# Substitutions in a minibinder against a cyclase family protein

The target was a cyclase family protein.

Target sequence: MIATIKHNSRNYKIDLTKPLDISIPLKGGDNNVNAWYLDPPKITPHEQDGFVGKVSEGASTNFNDIWFNPHSHVTHTECLGHISEEFNSINKKLKKFFFLAELITVAPEQMGDDFVISEKQIKYALGNKKRQAVVIRTIPNLGYKRSKKYSDTNPTYLTEEAAKCLVKKGVEHLLIDLPSVDKERDGGDLLAHKAFWNMNGKPRTKATITEFVYVPNPVEDGTYFLNLQVAPFENDASPSRPVLYKIENK

Starting minibinder sequence: MRSQYRPYLDPDTREYIKKKIKEQTDEEKLIEEVREYFKKHFAGADFTEEEIKEIIEMVREEM

Predicted starting complex, target first:
């Protein structure tokens, strides 16, 4: 199933049967990605008044309850409601789902006791390109990212200047294979989040951040079409299913 | 192979390696200095000596 997409006076061909899924599944239990000092997510049969929602135990259907936090346990897309006093819903802020995207790879560089994604690295990776969406893969890039325990590890983050650089390059949708764009223990400063959403000026209310993506090593850097779908949660963030499509007519 | 090193070879890193190629005539010492540079400046960049030799040769080809 080939689609032709007209975008900015150019025709792009993509094969809808060949998605590159960059999401991390929520499995439940200890074999699940985790951050922010939370218990693992749970997928368990609903139980009430002797009912057990499991076919193997006599129920007519499987009927699970799920406990999770989008920010800790799964690939998720967030809007500025993550840091604002007033309620803002990802379900209302993300209403377009297809974007021209650039996949870039960054080797986090040392800054004191931290590792960061710096402005110079963003400039080096993107050059003069402007894109609605950017996917940042960090290296080393091993499969353990799909179940890594990030709490108290001081993960890589974006500098404020790197976030501002992305904004100047026209990025509205930032995807990253990390638990956050900001430092784990930052005293509430949230410099990268605030810069990306322009919170000290006119907020960029349609911009989103997607965290806990995983881009397999065989997927090369370059230009893709992104389909960024979310579960329709009336919440600041929702589980999401980012998918890249290779451009076939390059 | 070359594509796997590209994220590490920003302009500052390239300038450092070019400078060390010109300054250091002892190949083993050059490899050690460049290896320590990556180890200190990038997360998880504990390259083998053979990988460092590849990186040095890539930079030499650009000189």
């Amino acid at each position: 199933m080939i689609a032709t997409i007209k975008h900015n006076s150019r025709n792009y061909k993509i094969d809808l049967t060949k998605p590159l899924d960059i999401s991390i599944p929520l499995k439940g239990g200890d074999n699940n990605v985790n951050a922010w000092y939370l218990d693992p997510p749970k997928i368990t049969p609903h139980e009430q008044d002797g009912f057990v929602g499991k076919v193997s135990e006599g129920a007519s259907t499987n009927f699970n309850d799920i406990w999770f936090n989008p920010h800790s346990h799964v690939t998720h897309t967030e809007c500025l409601g993550h840091i604002s006093e007033e309620f803002n819903s990802i379900n209302k802020k993300l209403k377009k789902f297809f974007f021209l995207a650039e996949l870039i790879t960054v080797a986090p560089e040392q800054m004191g006791d931290d590792f960061v994604i710096s402005e110079k690295q963003i400039k080096y990776a993107l050059g003069n390109k402007k894109r609605q969406a950017v996917v940042i893969r960090t290296i080393p890039n091993l499969g353990y990212k799909r179940s890594k325990k990030y709490s108290d590890t001081n993960p890589t983050y974006l500098t404020e200047e790197a976030a501002k650089c992305l904004v100047k390059k026209g990025v509205e949708h930032l995807l990253i294979d990390l638990p956050s764009v900001d430092k784990e223990r930052d005293g509430g400063d949230l410099l990268a989040h605030k810069a990306f959403w322009n919170m000290n000026g006119k907020p960029r209310t349609k911009a989103t951040i997607t965290e806990f993506v995983y881009v397999p090593n065989p997927v090369e850097d370059g230009t893709y079409f992104l389909n960024l779908q979310v579960a329709p949660f009336e919440n600041d963030a929702s589980p999401s299913r980012p998918v890249l499509y290779k451009i076939e007519n390059k | 192979m070359r594509s796997q090193y590209r994220p590490y070879l920003d302009p500052d890193t390239r300038e450092y390696i070019k400078k060390k190629i010109k300054e250091q005539t002892d190949e083993e010492k050059l490899i050690e200095e460049v290896r320590e540079y990556f180890k200190k400046h990038f997360a998880g960049a504990d390259f083998t000596e053979e990988e460092i030799k590849e990186i040095i040769e890539m930079v030499r080809e650009e000189m």

Every structure and binding effect described here was predicted by computation, not measured.

Trial 1. The substitutions were D10A+R14Q+H41K+A43Q. Binder Asp10 lay against target Tyr124 near the like-charged Glu109, and binder Arg14 grazed that tyrosine. Binder His41 and Ala43 made backbone hydrogen bonds with target Gln110 and Pro108, respectively, and the alanine also touched target Phe115. Predicted binding worsened sharply. Binder Lys41 kept its hydrogen bond and reached target Glu109, and Gln14 still grazed the tyrosine. However, Ala10 traded target Tyr124 for Gln121, and Gln43 lost its backbone bond, which may have outweighed any gain.

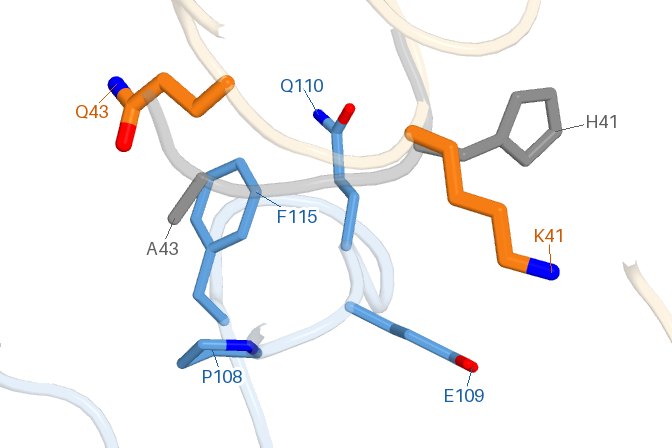
H41K and A43Q are shown with old side chains in gray, new ones in orange, and target Pro108, Glu109, Gln110 and Phe115 in blue. In every panel, a dashed line is a polar contact in that particular model; the text follows the consensus of the predictions, so the two can differ.

Trial 2. R6H+Y8R+P11R+D12R was also made on the starting design. Binder Arg6 formed a backbone hydrogen bond to target Tyr124, where Pro11 rested too. Binder Tyr8 touched target Ala107 and Ile139, and binder Asp12 formed a salt bridge with target Lys120. The computed call was much worse, with no reliable placement of the binder. An arginine facing target Lys120 could have turned attraction into repulsion, though this was not tested alone.

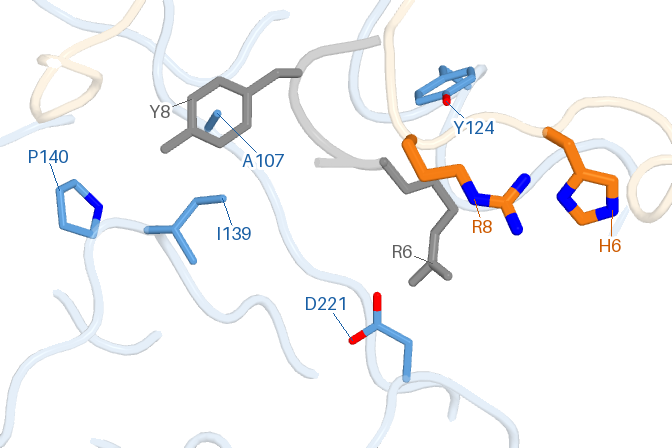
Y8R and R6H are overlaid on the earlier design's pose, near target Ala107, Tyr124 and Ile139.

Trial 3. R6N+P7I+P11Q+K40E replaced binder Pro7, which nestled against target Thr105, Val106 and Ile139. It also changed binder Arg6 and Pro11, both at target Tyr124, and binder Lys40, which skimmed target Gln110. Upon these substitutions, the complex was predicted to form far less readily, and its geometry became uncertain. Proline restricts the backbone, so losing both may have loosened this contact segment.

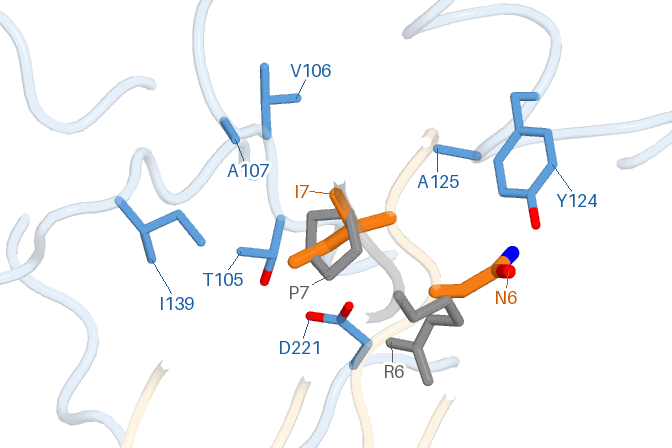
P7I and R6N appear with target Thr105, Val106, Tyr124 and Ile139.

Trial 4. P7N+L9A+D10F+A43T altered binder Pro7, at target Val106 and its neighbours, and binder Ala43, at target Pro108 and Phe115. Binder Leu9 and Asp10 both met target Tyr124, the leucine through a backbone hydrogen bond. The predicted binding verdict was a steep decline. No dependable arrangement emerged, but polar asparagine may have suited the largely nonpolar surface under Pro7 poorly.

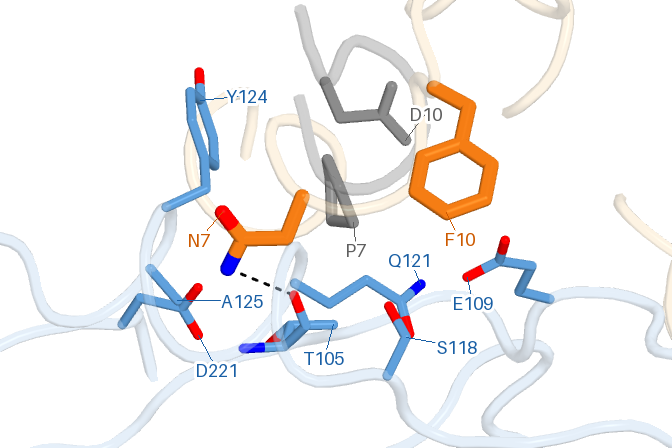
P7N and D10F appear with target Thr105, Glu109, Gln121 and Tyr124.

Trial 5. In Q4F+P11A+K40A+G44A, only binder Pro11 had a substantial contact, with target Tyr124. Binder Gln4, Lys40 and Gly44 brushed target Ile139, Gln110 and Pro140, respectively. After the substitutions, the binder showed a large loss in predicted affinity relative to the running best and could not be placed with confidence. Removing a rigid proline and a flexible loop glycine may have disturbed the backbone's shape.

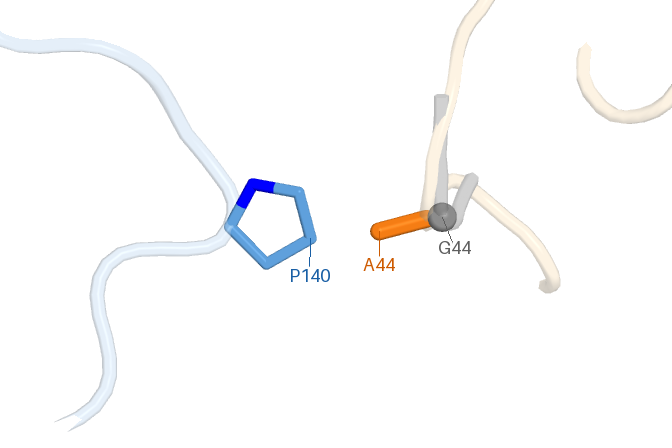
G44A is overlaid on the earlier design's pose beside target Pro140.

Trial 6. Y16E changed a tyrosine in the binder's second helix that had no lasting contact with the target. The variant was predicted to keep about the affinity of the running best. Glutamate found no steady partner either, which probably explained why so different a side chain mattered so little. The starting design remained the running best.

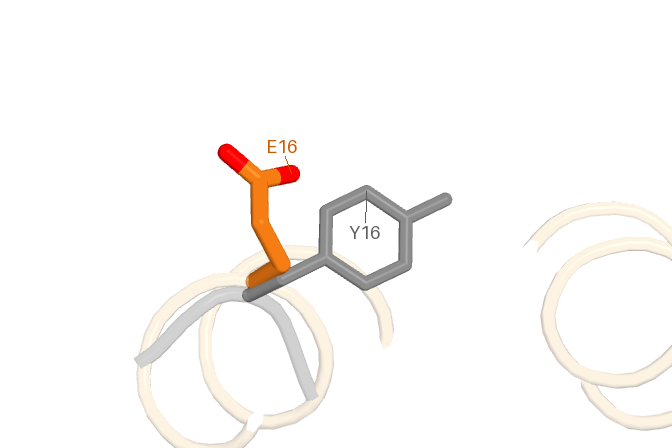
Y16E is shown with no target residue close enough to draw.

Trial 7. P7V+D10L+K40L+A43Y acted on both contact segments. Binder Pro7 and Asp10 had touched target residues including Ile139 and Tyr124, while binder Lys40 grazed target Gln110 and binder Ala43 met target Pro108 and Phe115. Modelled binding worsened greatly. No trustworthy contacts were available to explain the loss, but adding hydrophobic side chains was evidently not enough in itself.

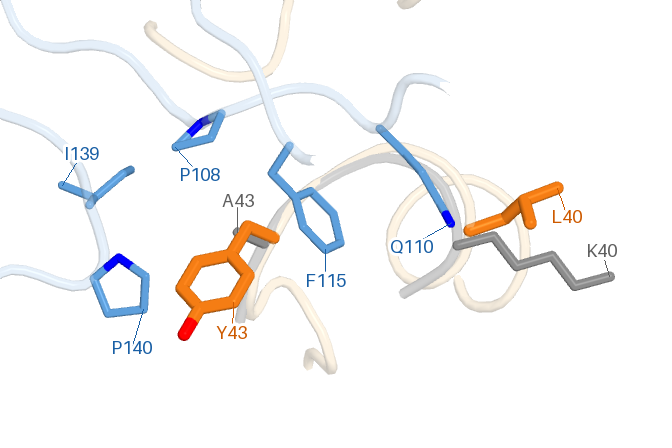
A43Y and K40L appear with target Pro108, Gln110 and Phe115.

Trial 8. M1S+D10T+F38I+H41K changed binder Met1 and Phe38, neither in steady contact with the target. It also replaced binder Asp10, on target Tyr124 near Glu109, and binder His41, backbone-bonded to target Gln110. The computed call was better, and this variant became the running best. Binder Thr10 kept the tyrosine contact without a negative charge. Binder Lys41 kept the backbone bond and lay against target Glu109, although near the like-charged Lys120. Binder Asp12 now pressed against target Lys120 and also came close to Glu109. A better charge match around that glutamate was a plausible cause, but no single substitution could be credited.

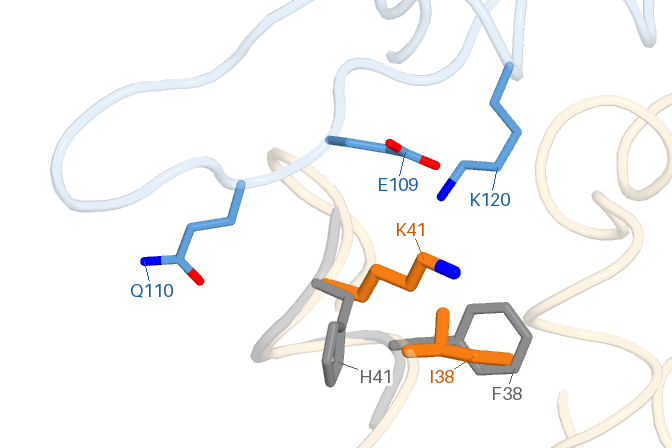
H41K and F38I appear with target Glu109, Gln110 and Lys120.

Trial 9. T25K, made on the new running best, replaced a binder loop threonine with no persistent target contact. Upon T25K, the complex was predicted to form about as readily. The lysine also lacked a steady partner, so its charge probably had little to act on. It was not carried forward.

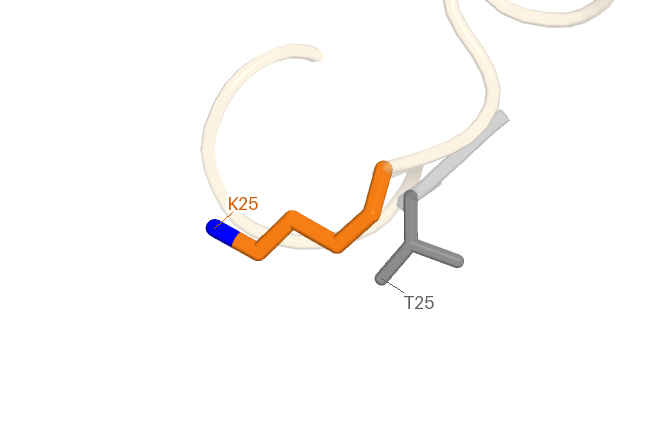
T25K is shown with no target residue within drawing range.

Trial 10. A43L enlarged the binder loop alanine that touched target Phe115 and shared a backbone hydrogen bond with target Pro108. The predicted binding verdict was an improvement, and A43L joined the running best. Leucine preserved both interactions and added packing against Pro108, so it probably covered this nonpolar patch more fully. Glutamine, threonine and tyrosine may have been too polar or poorly shaped here, though each had been tried only alongside other substitutions.

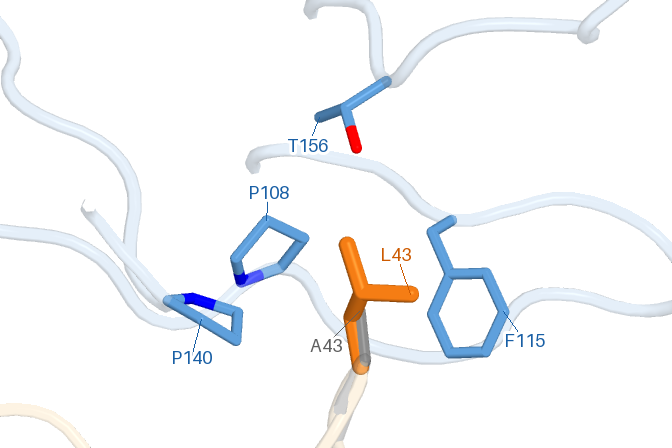
A43L appears with target Pro108, Phe115, Pro140 and Thr156.

Trial 11. S3K+Q4K+T10S+T48S changed binder Thr10, which rested on target Tyr124, and binder Gln4, which brushed target Ile139. Binder Ser3 and Thr48 had no regular target contact. After the substitutions, predicted affinity fell far below that of the running best, and the binding geometry was unresolved. Losing threonine's methyl group beside the tyrosine, or placing a charge near the isoleucine, could have contributed.

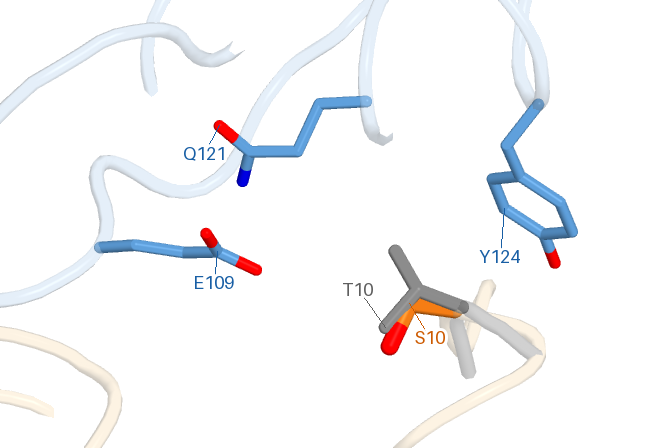
T10S is overlaid on the earlier design's pose, near target Glu109, Gln121 and Tyr124.

Trial 12. S3K was made alone, at a serine in the binder's first helix with no steady target partner. The variant was expected to roughly match the affinity of the running best, and it was not kept. Binder Lys3 formed a salt bridge with target Glu220, and binder Lys41 gained one with target Glu109. Such pairs may barely repay the cost of drawing charges away from water. The loss in trial 11 therefore probably involved its other substitutions.

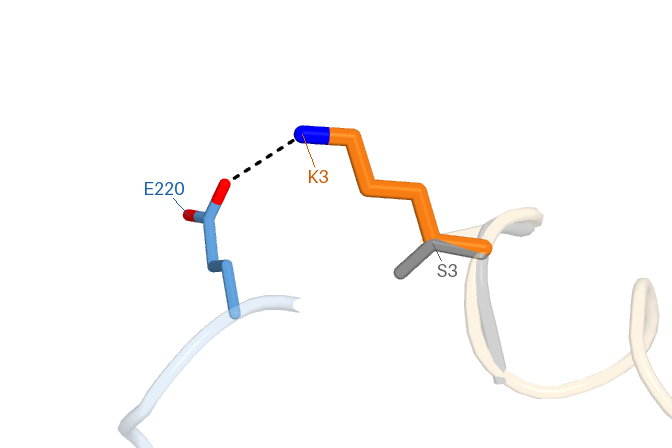
S3K appears with target Glu220.

Trial 13. Q4R+D12E+R14E+K41H changed binder Gln4 and Arg14, which lightly touched target Ile139 and Tyr124, respectively. It also replaced binder Asp12, packed and salt-bridged to target Lys120, and binder Lys41, which met target Glu109 and Gln110. Predicted binding worsened considerably. Binder Glu12 kept the salt bridge but lost the packing, and Glu14 no longer reached the tyrosine. Binder His41 retained only the backbone bond to target Gln110. These losses may have added up.

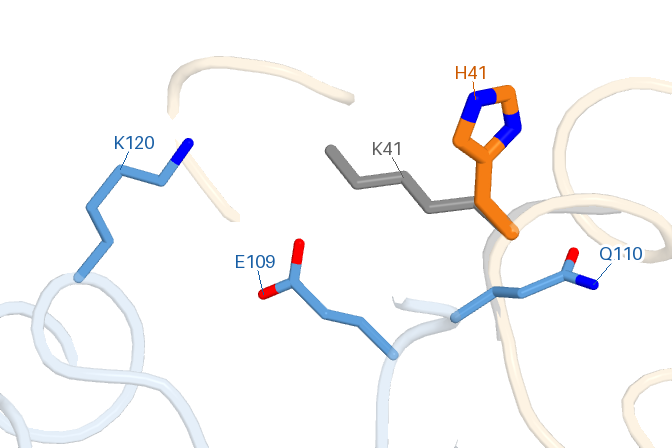
K41H appears with target Glu109, Gln110 and Lys120.

Trial 14. K53R replaced a lysine in the binder's fourth helix that had no sustained target contact. The computed call was essentially no difference, and the running best stood. Arginine kept the positive charge and likewise stayed off the interface, which probably accounted for the result.

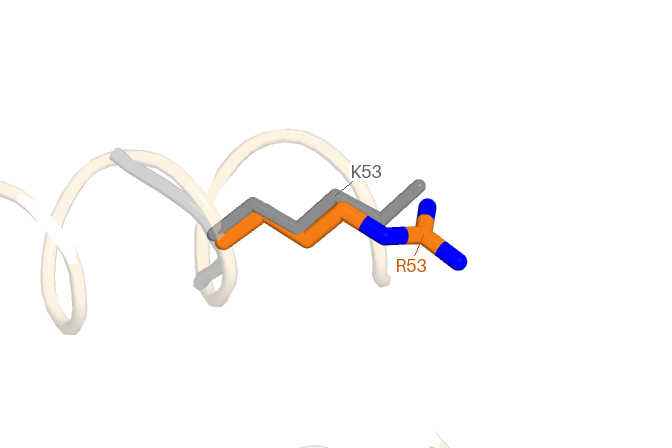
K53R is shown with no target residue near enough to include.

Trial 15. K41Q removed the charge of binder Lys41, which lay against target Glu109, near Lys120, and was backbone-bonded to target Gln110. Upon K41Q, the complex was predicted to form less readily, so lysine stayed. Glutamine kept the backbone bond but lost the Glu109 contact. Binder Asp12 also no longer sat near that glutamate, yet easing like-charge encounters did not compensate. This single substitution suggested that lysine's reach and charge mattered, although trial 1 had shown that they could not offset every other change.

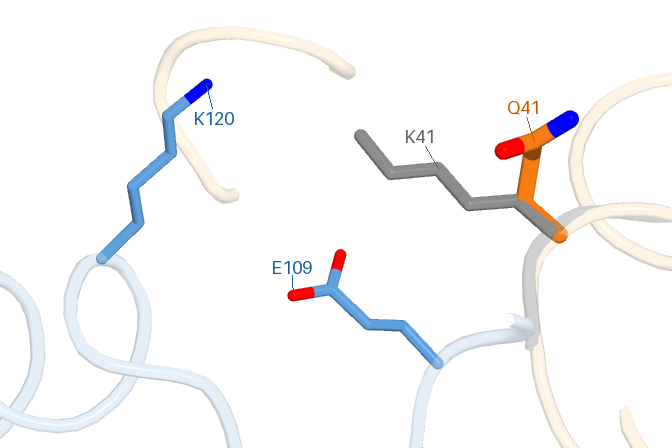
K41Q appears with target Glu109 and Lys120.

The best design overall came from trial 10 and carried M1S+D10T+F38I+H41K+A43L. Its predicted binding was far better than that of the starting design, and its interface was modelled with confidence.

Final sequence: SRSQYRPYLTPDTREYIKKKIKEQTDEEKLIEEVREYIKKKFLGADFTEEEIKEIIEMVREEM

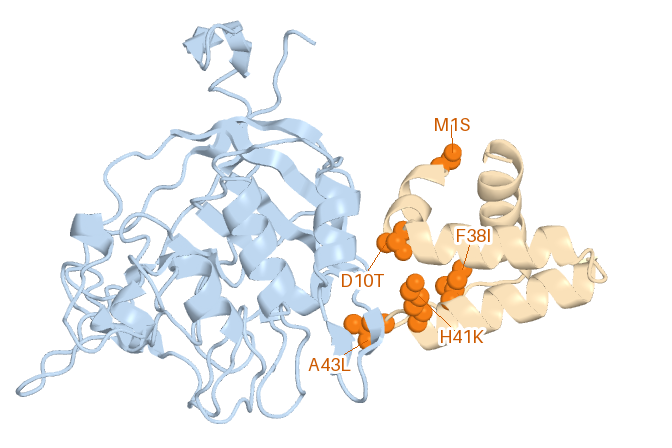
The whole final complex is shown with the target in pale blue, the binder in pale orange, and side chains that differ from the start as orange spheres.

Against this target, the predictions favored an interface carried by two binder segments. In the first, Pro7 and Tyr8 laid their rings on the patch formed by target Thr105, Val106, Ala107 and Ile139. Binder Arg6 and Leu9 held target Tyr124 through backbone hydrogen bonds, while an uncharged Thr10 and a rigid Pro11 rested against it. The short, acidic Asp12 paired with target Lys120. These preferences remained tentative because the positions were changed only in groups.

The second segment gave clearer evidence. The predictions favored a long, positive lysine at binder position 41 beside target Glu109, and a nonpolar leucine at position 43 against target Pro108 and Phe115, each keeping its backbone hydrogen bond. Between them, the aromatic binder Phe42, never varied, covered target Ala107 and Glu109. Single substitutions away from the interface, or an added salt bridge at its edge, offered no clear predicted gain. The predictions argued against replacing binder Lys41 with a neutral residue, and against combinations that removed Pro7 or Pro11, reversed the charge at position 12, or gave up the backbone bond to target Pro108.